# Tuning an antibody Fv against an L7Ae-like protein

The starting design is an antibody Fv whose heavy chain (HC) and light chain (LC) both rest on the target, the ribosomal protein L7Ae-like protein of Lentibacillus amyloliquefaciens. Every structure and outcome here comes from computation, and nothing has been measured.

Target sequence: MSYEKVTRLQSELIIGTKQTLKAIKHGAVSEVFVADDADRQITQKVENLAQESGVPYHRVDSKRKLGAACGIDVGAAVVAVKQ

Starting design: VH: QVQLVQSGAEVKKPGSSVKVSCKASGGTFSIPTTGWVRQAPGQGLEWVGSVLPIFDTTNYARKFQGRVTITADKSSNIAYMELTSLRFEDTAVYYCARRDLVIIDEDGIEYDNTTPVWGQGTTVTVSS VL: QSALTQPPSASGSPGQSVTISCTGTYNDIGLGNFVSWYQQHAGKVPKLMIFEVSKRPSGVPDRFSGSKSGNTASLTVSGLQAEDEADYYCSSIDFDTAQRVFGGGTKLTVL

Predicted complex (target, then binder):
């Protein structure tokens, strides 16, 4: 499951849209997780850049669950795995 | 060193509302994750909810859904918790706490904020 | 309601080791969830002793250690000292509900 992978990668995560966009531009991201219930204008930007940069991305259904998988008790719209 | 200073004690009637503030000072003021935890007299810790202003996200304990609003003013480093429709069982000390393990960086620098800081607590007493 | 089950009390003599359990479900402990432990002396604010299952914040003595197996997290206090007498709470985030949960607390008495 996509959420379980995020939980297992703990200290290898970049949390947040702005941080993820910067990290993709610097070639520092191996894959991205994007929540379907987040603002599509924001998440579409991440998906587009990931696609342009050859970085795989995965959609998950809940930003609250994505945050929980990262060990935070608020939602996260975007989480990236460090390369 | 970061300090969290909360607003003063409140005595409220059932059915009213309370708004508790939590101001961060000292240290770096890049956006704190703020959690709210309460403790009724002689009882354990109970999570109320949390806010992370940089992601514009909140999360509330199910028990408080519909009665609690947690906000943060990024420019002033103040977080707020408002609880409405107060009941006698809402009598508790309400703590704000800066969350451990949030990496927040506008400039690409990793920032490890694992040192937890708690406010001094705000006693809310609901009494007729 | 505590979602996480802790023994209501624990005790030990100075110099001994005491282990406090925190039992939950697959979704709140067993899935690889982060677990935190808080110490609270009477009349004081809580203090984080362990985060991410087994890590200690700066300033916490290494005689406090954390671990997890299956759906149970454990806090071990070795070399027990009088100042360790306090209430101890575990906490995690339930993956399915995204709710932060606390254990009911354990009163540690140093004999």
């Amino acid at each position: 499951m996509s959420y379980e992978k995020v939980t297992r990668l703990q200290s290898e995560l970049i949390i947040g849209t702005k941080q993820t966009l910067k990290a993709i531009k610097h070639g520092a991201v191996s894959e991205v997780f994007v929540a379907d219930d987040a603002d599509r204008q924001i998440t579409q930007k991440v998906e587009n850049l990931a696609q342009e940069s050859g970085v795989p991305y995965h959609r998950v259904d809940s930003k609250r669950k994505l945050g929980a998988a990262c060990g935070i008790d608020v939602g996260a719209a975007v989480v990236a795995v460090k390369q | 060193q970061v300090q969290l200073v909360q607003s003063g004690a409140e005595v409220k009637k059932p059915g009213s509302s309370v708004k508790v503030s939590c101001k961060a000072s000292g240290g770096t003021f890049s956006i704190p994750t703020t959690g709210w935890v309460r403790q009724a007299p002689g009882q354990g810790l109970e999570w109320v909810g949390s806010v992370l202003p940089i992601f514009d996200t909140t999360n509330y304990a199910r028990k408080f859904q519909g009665r609690v609003t947690i906000t943060a003013d990024k420019s002033s480093n103040i977080a707020y918790m408002e609880l409405t429709s107060l009941r006698f069982e809402d009598t508790a000390v309400y703590y704000c706490a800066r969350r451990d393990l949030v990496i927040i960086d506008e400039d690409g620098i990793e920032y490890d904020n694992t040192t937890p800081v708690w406010g001094q607590g705000t006693t809310v007493t609901v009494s007729s | 309601q505590s979602a996480l089950t802790q023994p209501p009390s624990a005790s030990g003599s100075p110099g001994q080791s005491v282990t406090i359990s925190c039992t939950g479900t697959y979704n709140d402990i067993g899935l690889g969830n982060f677990v935190s432990w808080y110490q609270q002396h009477a009349g004081k604010v809580p203090k984080l002793m362990i985060f991410e299952v087994s890590k200690r914040p700066s300033g916490v003595p290494d005689r406090f250690s954390g671990s997890k197996s299956g759906n149970t997290a454990s806090l071990t206090v070795s070399g027990l000292q009088a100042e360790d007498e306090a209430d101890y709470y575990c906490s995690s985030i339930d993956f399915d509900t995204a709710q932060r949960v606390f254990g009911g607390g354990t009163k540690l008495t140093v004999l």

Numbering runs sequentially along each chain rather than by an antibody scheme. Binder residues are marked HC or LC, and unmarked residues belong to the target.

The Fv gathers around target Asp73. HC Ser50 hydrogen-bonds to it, HC Asn59 bonds to its backbone, and LC Arg100 supplies a salt bridge. HC Leu52 and HC Thr57 cover neighboring Val74 and Gly75, while HC Phe55 lies on Ile15 and Gly16. On the target's helices, LC Leu31 meets Glu4, LC Phe95 nestles against Tyr3, Lys65 and Ala69, and LC Asp96 pairs with Lys65.

Each variant is built from, and compared with, the parent: the best design so far.

## 1. What does HC T57V + LC L31F + LC R100Y do?

Result: The variant is disfavored by the calculation and is dropped. No reliable pose emerges. Tyrosine cannot reproduce the salt bridge from LC Arg100 to Asp73, a plausible cost, though the mutations are not separated.

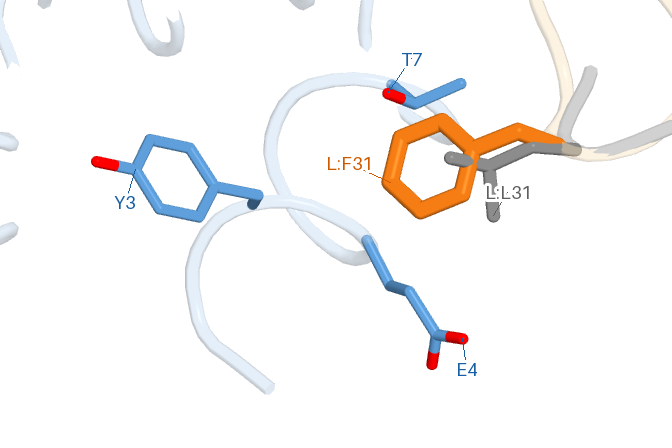
LC L31F near target Tyr3, Glu4 and Thr7, with the old side chain gray, the new one orange and target residues blue. Throughout, dashed lines are the polar contacts of just the one model drawn; only those that persist from model to model count as bonds in the text.

## 2. How does HC N59L + HC D105Q + LC L31Y fare?

Result: It is a poorer predicted binder, so the parent stays. Its placement is uncertain, but leucine lacks the amide that lets HC Asn59 bond to the Asp73 backbone, which may contribute.

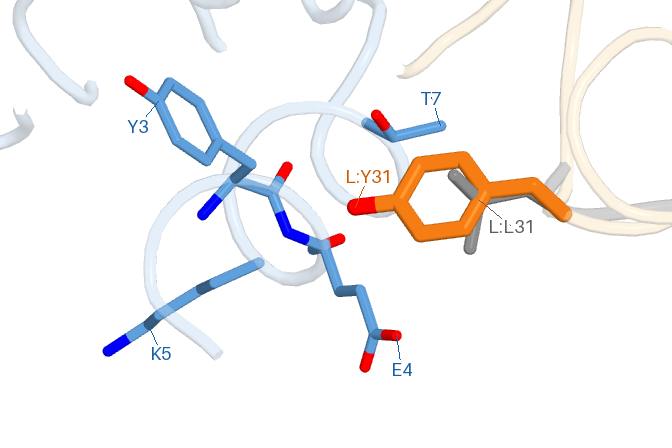
LC L31Y near target Tyr3, Glu4, Lys5 and Thr7, with the variant laid onto the parent's pose.

## 3. What comes of HC I109L + HC Y111F + LC L31F + LC T97E?

Result: The modelled interface improves, and this becomes the parent. LC Phe31 keeps the Glu4 contact and adds Tyr3, as suits a broader, aromatic side chain. The other positions previously had no steady partner. Now HC Phe111 rests on Ile15, HC Leu109 grazes Gln19, and LC Glu97 makes a backbone hydrogen bond with Arg64. The credit cannot be divided among them.

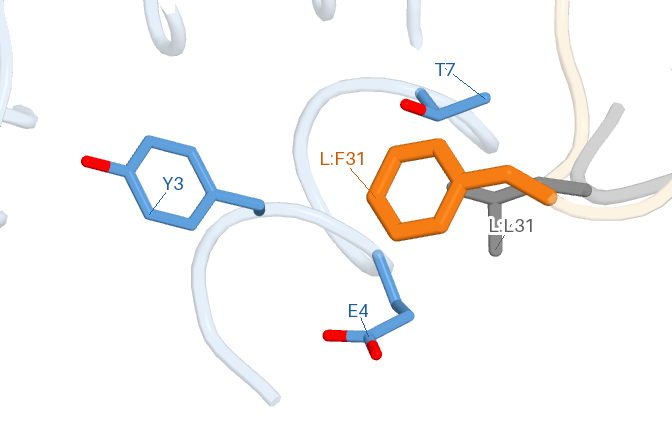
LC L31F beside target Tyr3, Glu4 and Thr7.

## 4. What happens with LC D96K?

Result: A predicted loss, and LC Asp96 is retained. Its salt bridge with Lys65 gives way to a glancing contact, probably because the two positive lysines avoid each other.

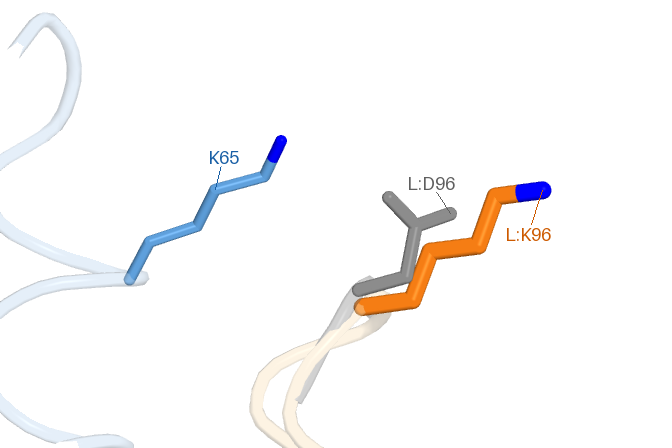
LC D96K beside target Lys65.

## 5. Where does HC S50L + LC F34V + LC R100W lead?

Result: The calculation strongly disfavors it, and the parent stands. The model finds no dependable pose. In the parent, HC Ser50 and LC Arg100 both bond to Asp73, so hydrophobic replacements may strand that charge. LC F34V also removes a ring that lies against Gln10.

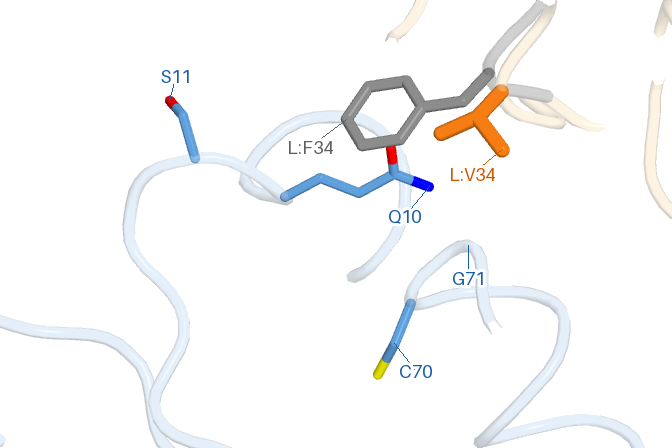
LC F34V near target Gln10, Ser11, Cys70 and Gly71.

## 6. What is the effect of HC T57S + HC G108L + HC F111Y?

Result: A predicted gain, and all three carry forward. Where threonine only brushed the target, HC Ser57 fits against Val74 and hydrogen-bonds to the Gly75 backbone. HC Leu108 reaches Ile14 with a hydrophobic side chain that glycine lacked. The ring at HC 111 moves from Ile15 to Ile72, and HC Asp107 gains a salt bridge with Lys18. Any of these could contribute.

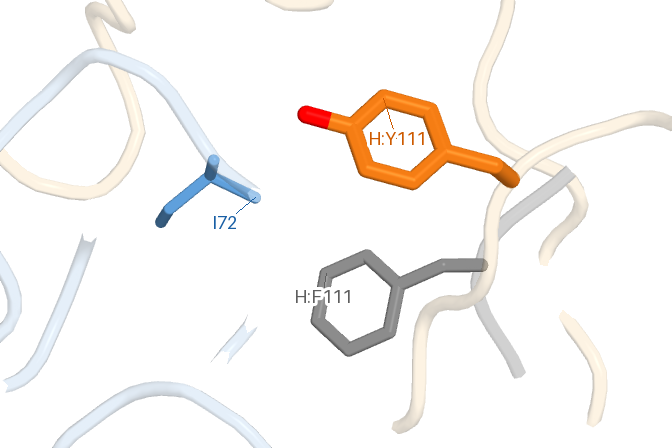
HC F111Y near target Ile72, with the old binder laid onto the new pose.

## 7. How does HC L52Y + HC D107L + HC Y111I compare?

Result: It is a better predicted binder and takes over as parent. HC Tyr52 spans Ile72 as well as Val74, while HC Ile111 only skims Ile72. HC Leu107 gives up salt bridges with Lys18 and Lys22 and lies against Lys22 and His26. Broader packing may outweigh the lost charge pairs.

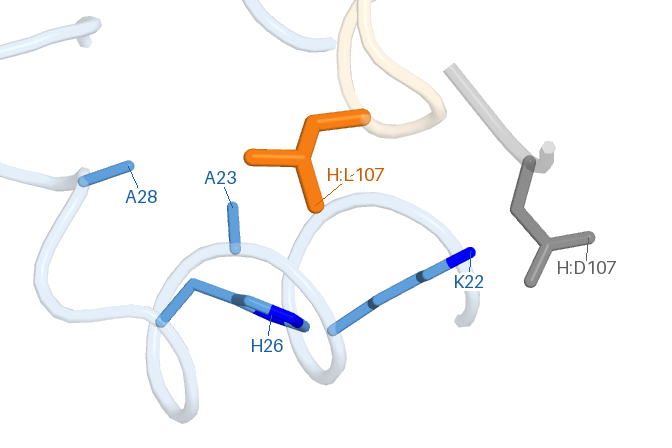
HC D107L near target Lys22, Ala23, His26 and Ala28, with the old binder laid onto the new pose.

## 8. What does HC Y52L + HC L107D + LC F31Y do?

Result: The modelled interface deteriorates sharply, and the variant is set aside. HC Leu52 and HC Phe55 both lose Ile72. HC Asp107 regains its salt bridge with Lys22 and LC Tyr31 bonds to the Glu4 backbone, but these do not compensate. Uncovering Ile72 is one possible cause.

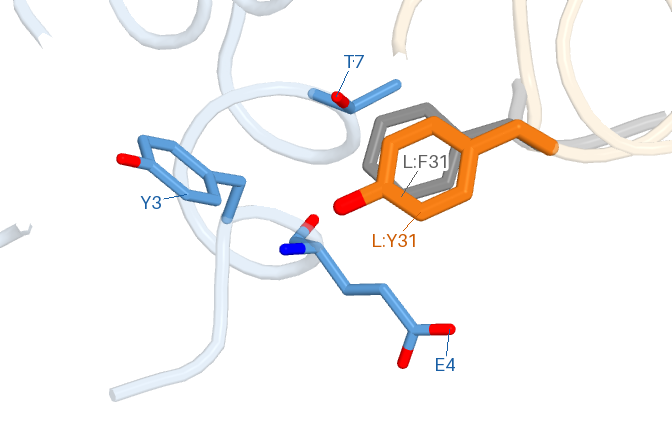
LC F31Y beside target Tyr3, Glu4 and Thr7.

## 9. How does HC Y52R + HC S57W + HC T58W fare?

Result: A large predicted loss, so none is kept. The binder cannot be placed with confidence. A new charge and two bulky rings may be too much for the close fit around Ile72, Val74 and Gly75.

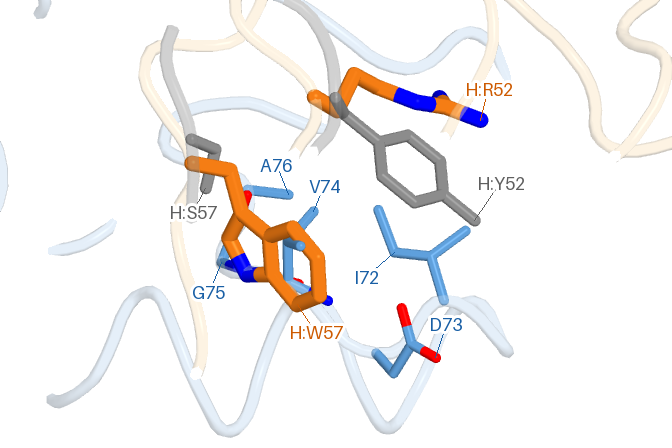
HC S57W + HC Y52R near target Ile72 through Ala76, with the variant laid onto the parent's pose.

## 10. What happens with HC I111F?

Result: The mutation is favored by the calculation and joins the parent. The contacts do not explain why. Isoleucine grazed Ile72, phenylalanine has no steady target partner, and HC Leu107 loses His26.

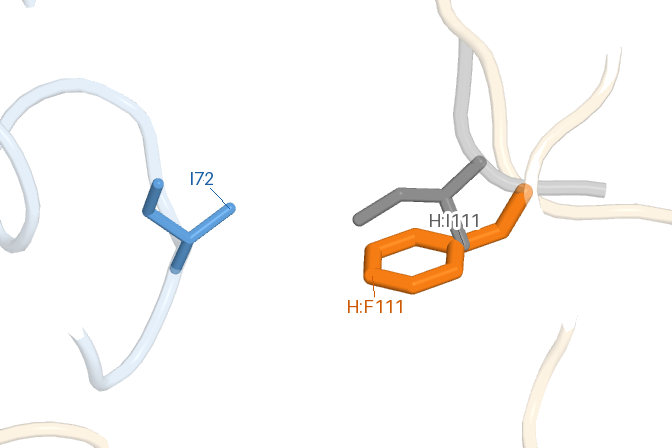
HC I111F near target Ile72.

## 11. What comes of HC F55L + HC L108A + LC D96K?

Result: Predicted binding is about unchanged, and the parent stays. HC Leu55 keeps Ile15 but loses Gly16 and Ile72, HC Ala108 scarcely reaches Ile14 and Lys82, and the Lys65 salt bridge disappears. These thinner contacts leave the tie unexplained, especially as LC D96K alone is disfavored in variant 4.

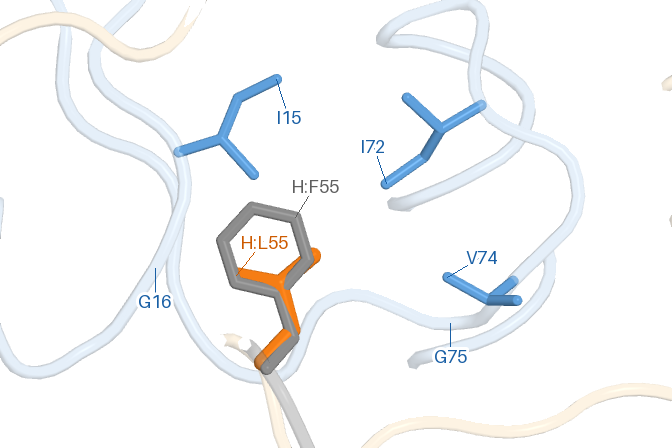
HC F55L near target Ile15, Gly16, Ile72, Val74 and Gly75.

## 12. What is the effect of HC N59Y?

Result: It is a far poorer predicted binder, and HC Asn59 remains. Tyrosine touches Arg64, Asp73 and Val74 but forfeits the hydrogen bond to the Asp73 backbone. This lone mutation suggests that a compact, well-placed polar group matters more here than added surface.

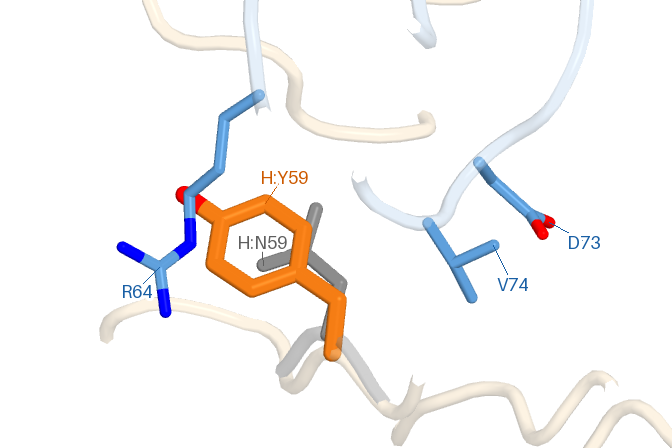
HC N59Y beside target Arg64, Asp73 and Val74.

## 13. Where does HC S57K + LC F31L + LC F95I lead?

Result: The variant is heavily disfavored by the calculation and is discarded. Without a trustworthy pose, the reasons are tentative. Both rings that meet Tyr3 are gone, and a long lysine replaces the small serine beside Gly75.

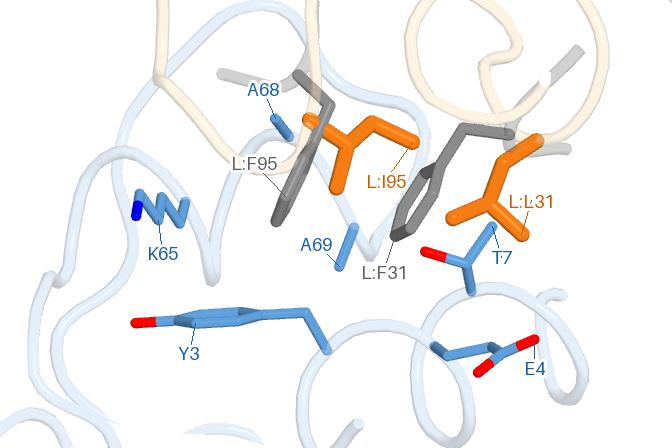
LC F95I + LC F31L near target Tyr3, Glu4, Thr7, Lys65, Ala68 and Ala69.

## 14. How does HC Y52I + HC F55Y + LC F95Y compare?

Result: A steep predicted loss leaves the parent in place. HC Ile52 loses Ile72 and LC Tyr95 loses Ala69, while HC Tyr55 keeps the phenylalanine's partners. HC Leu107 also loses its backbone hydrogen bond with Gln19. The lost packing is a plausible cause, though no mutation is isolated.

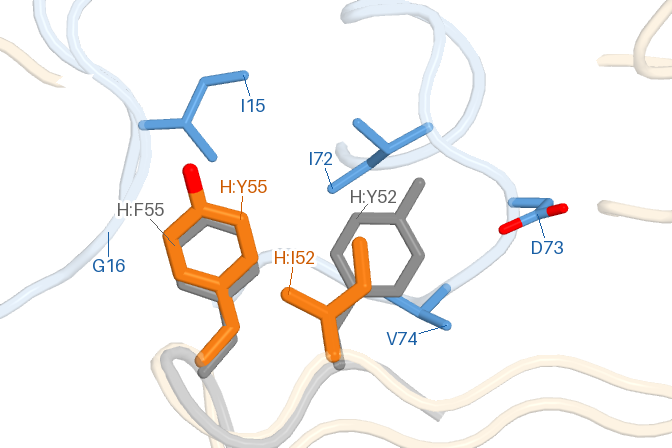
HC F55Y + HC Y52I near target Ile15, Gly16, Ile72, Asp73 and Val74.

## 15. What does LC F34L + LC F95Y + LC R100N do?

Result: The modelled interface deteriorates greatly, and the parent is kept. LC Leu34 loses Gly71, and LC Tyr95 again loses Ala69. LC Asn100, HC Trp47 and HC Tyr52 all hydrogen-bond to Asp73, but the salt bridge is gone. Neutral partners may be poor substitutes, although the lost packing could matter as much.

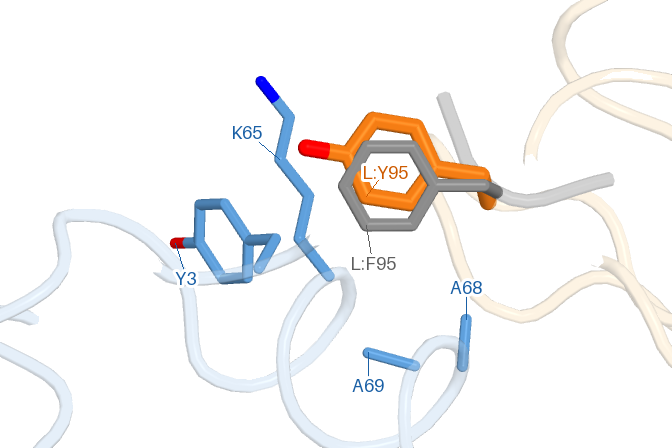
LC F95Y beside target Tyr3, Lys65, Ala68 and Ala69.

## The resulting design and what the target wants

The best design is variant 10, a far better predicted binder than the start, with a confidently modelled interface. It carries HC L52Y + T57S + D107L + G108L + I109L + Y111F and LC L31F + T97E.

Final design: VH: QVQLVQSGAEVKKPGSSVKVSCKASGGTFSIPTTGWVRQAPGQGLEWVGSVYPIFDSTNYARKFQGRVTITADKSSNIAYMELTSLRFEDTAVYYCARRDLVIIDELLLEFDNTTPVWGQGTTVTVSS VL: QSALTQPPSASGSPGQSVTISCTGTYNDIGFGNFVSWYQQHAGKVPKLMIFEVSKRPSGVPDRFSGSKSGNTASLTVSGLQAEDEADYYCSSIDFDEAQRVFGGGTKLTVL

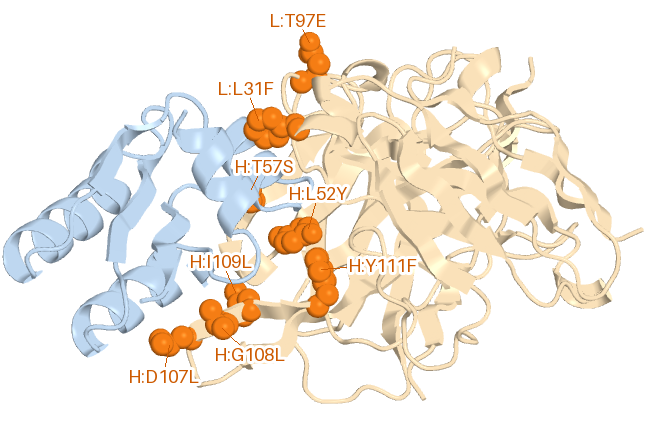
The whole final complex, with the target pale blue, the binder pale orange and side chains that differ from the start as orange spheres.

The predictions favor polar partners for target Asp73: small HC Ser50, compact HC Asn59 and positive LC Arg100. Around them, they favor aromatic HC Tyr52 over Ile72 and Val74, and small HC Ser57 at Gly75. LC Ile93 also covers this loop but is never varied.

Farther out, the favored designs place phenylalanines at LC 31 and LC 95 against Tyr3, another at LC 34 against Gln10 and Gly71, and an acid at LC 96 opposite Lys65. Leucines at HC 107 to 109 meet Ile14, Gln19 and Lys22. Phenylalanine is preferred to isoleucine at HC 111, while HC 55 and HC 108 tolerate smaller side chains in the one combination tried.

The predictions argue most directly against tyrosine at HC 59 and, less consistently, lysine at LC 96. From grouped mutations, they also discourage stripping Asp73 of its charged partner, crowding HC 57, returning HC 52 to an aliphatic side chain, or replacing those LC phenylalanines, even with tyrosine.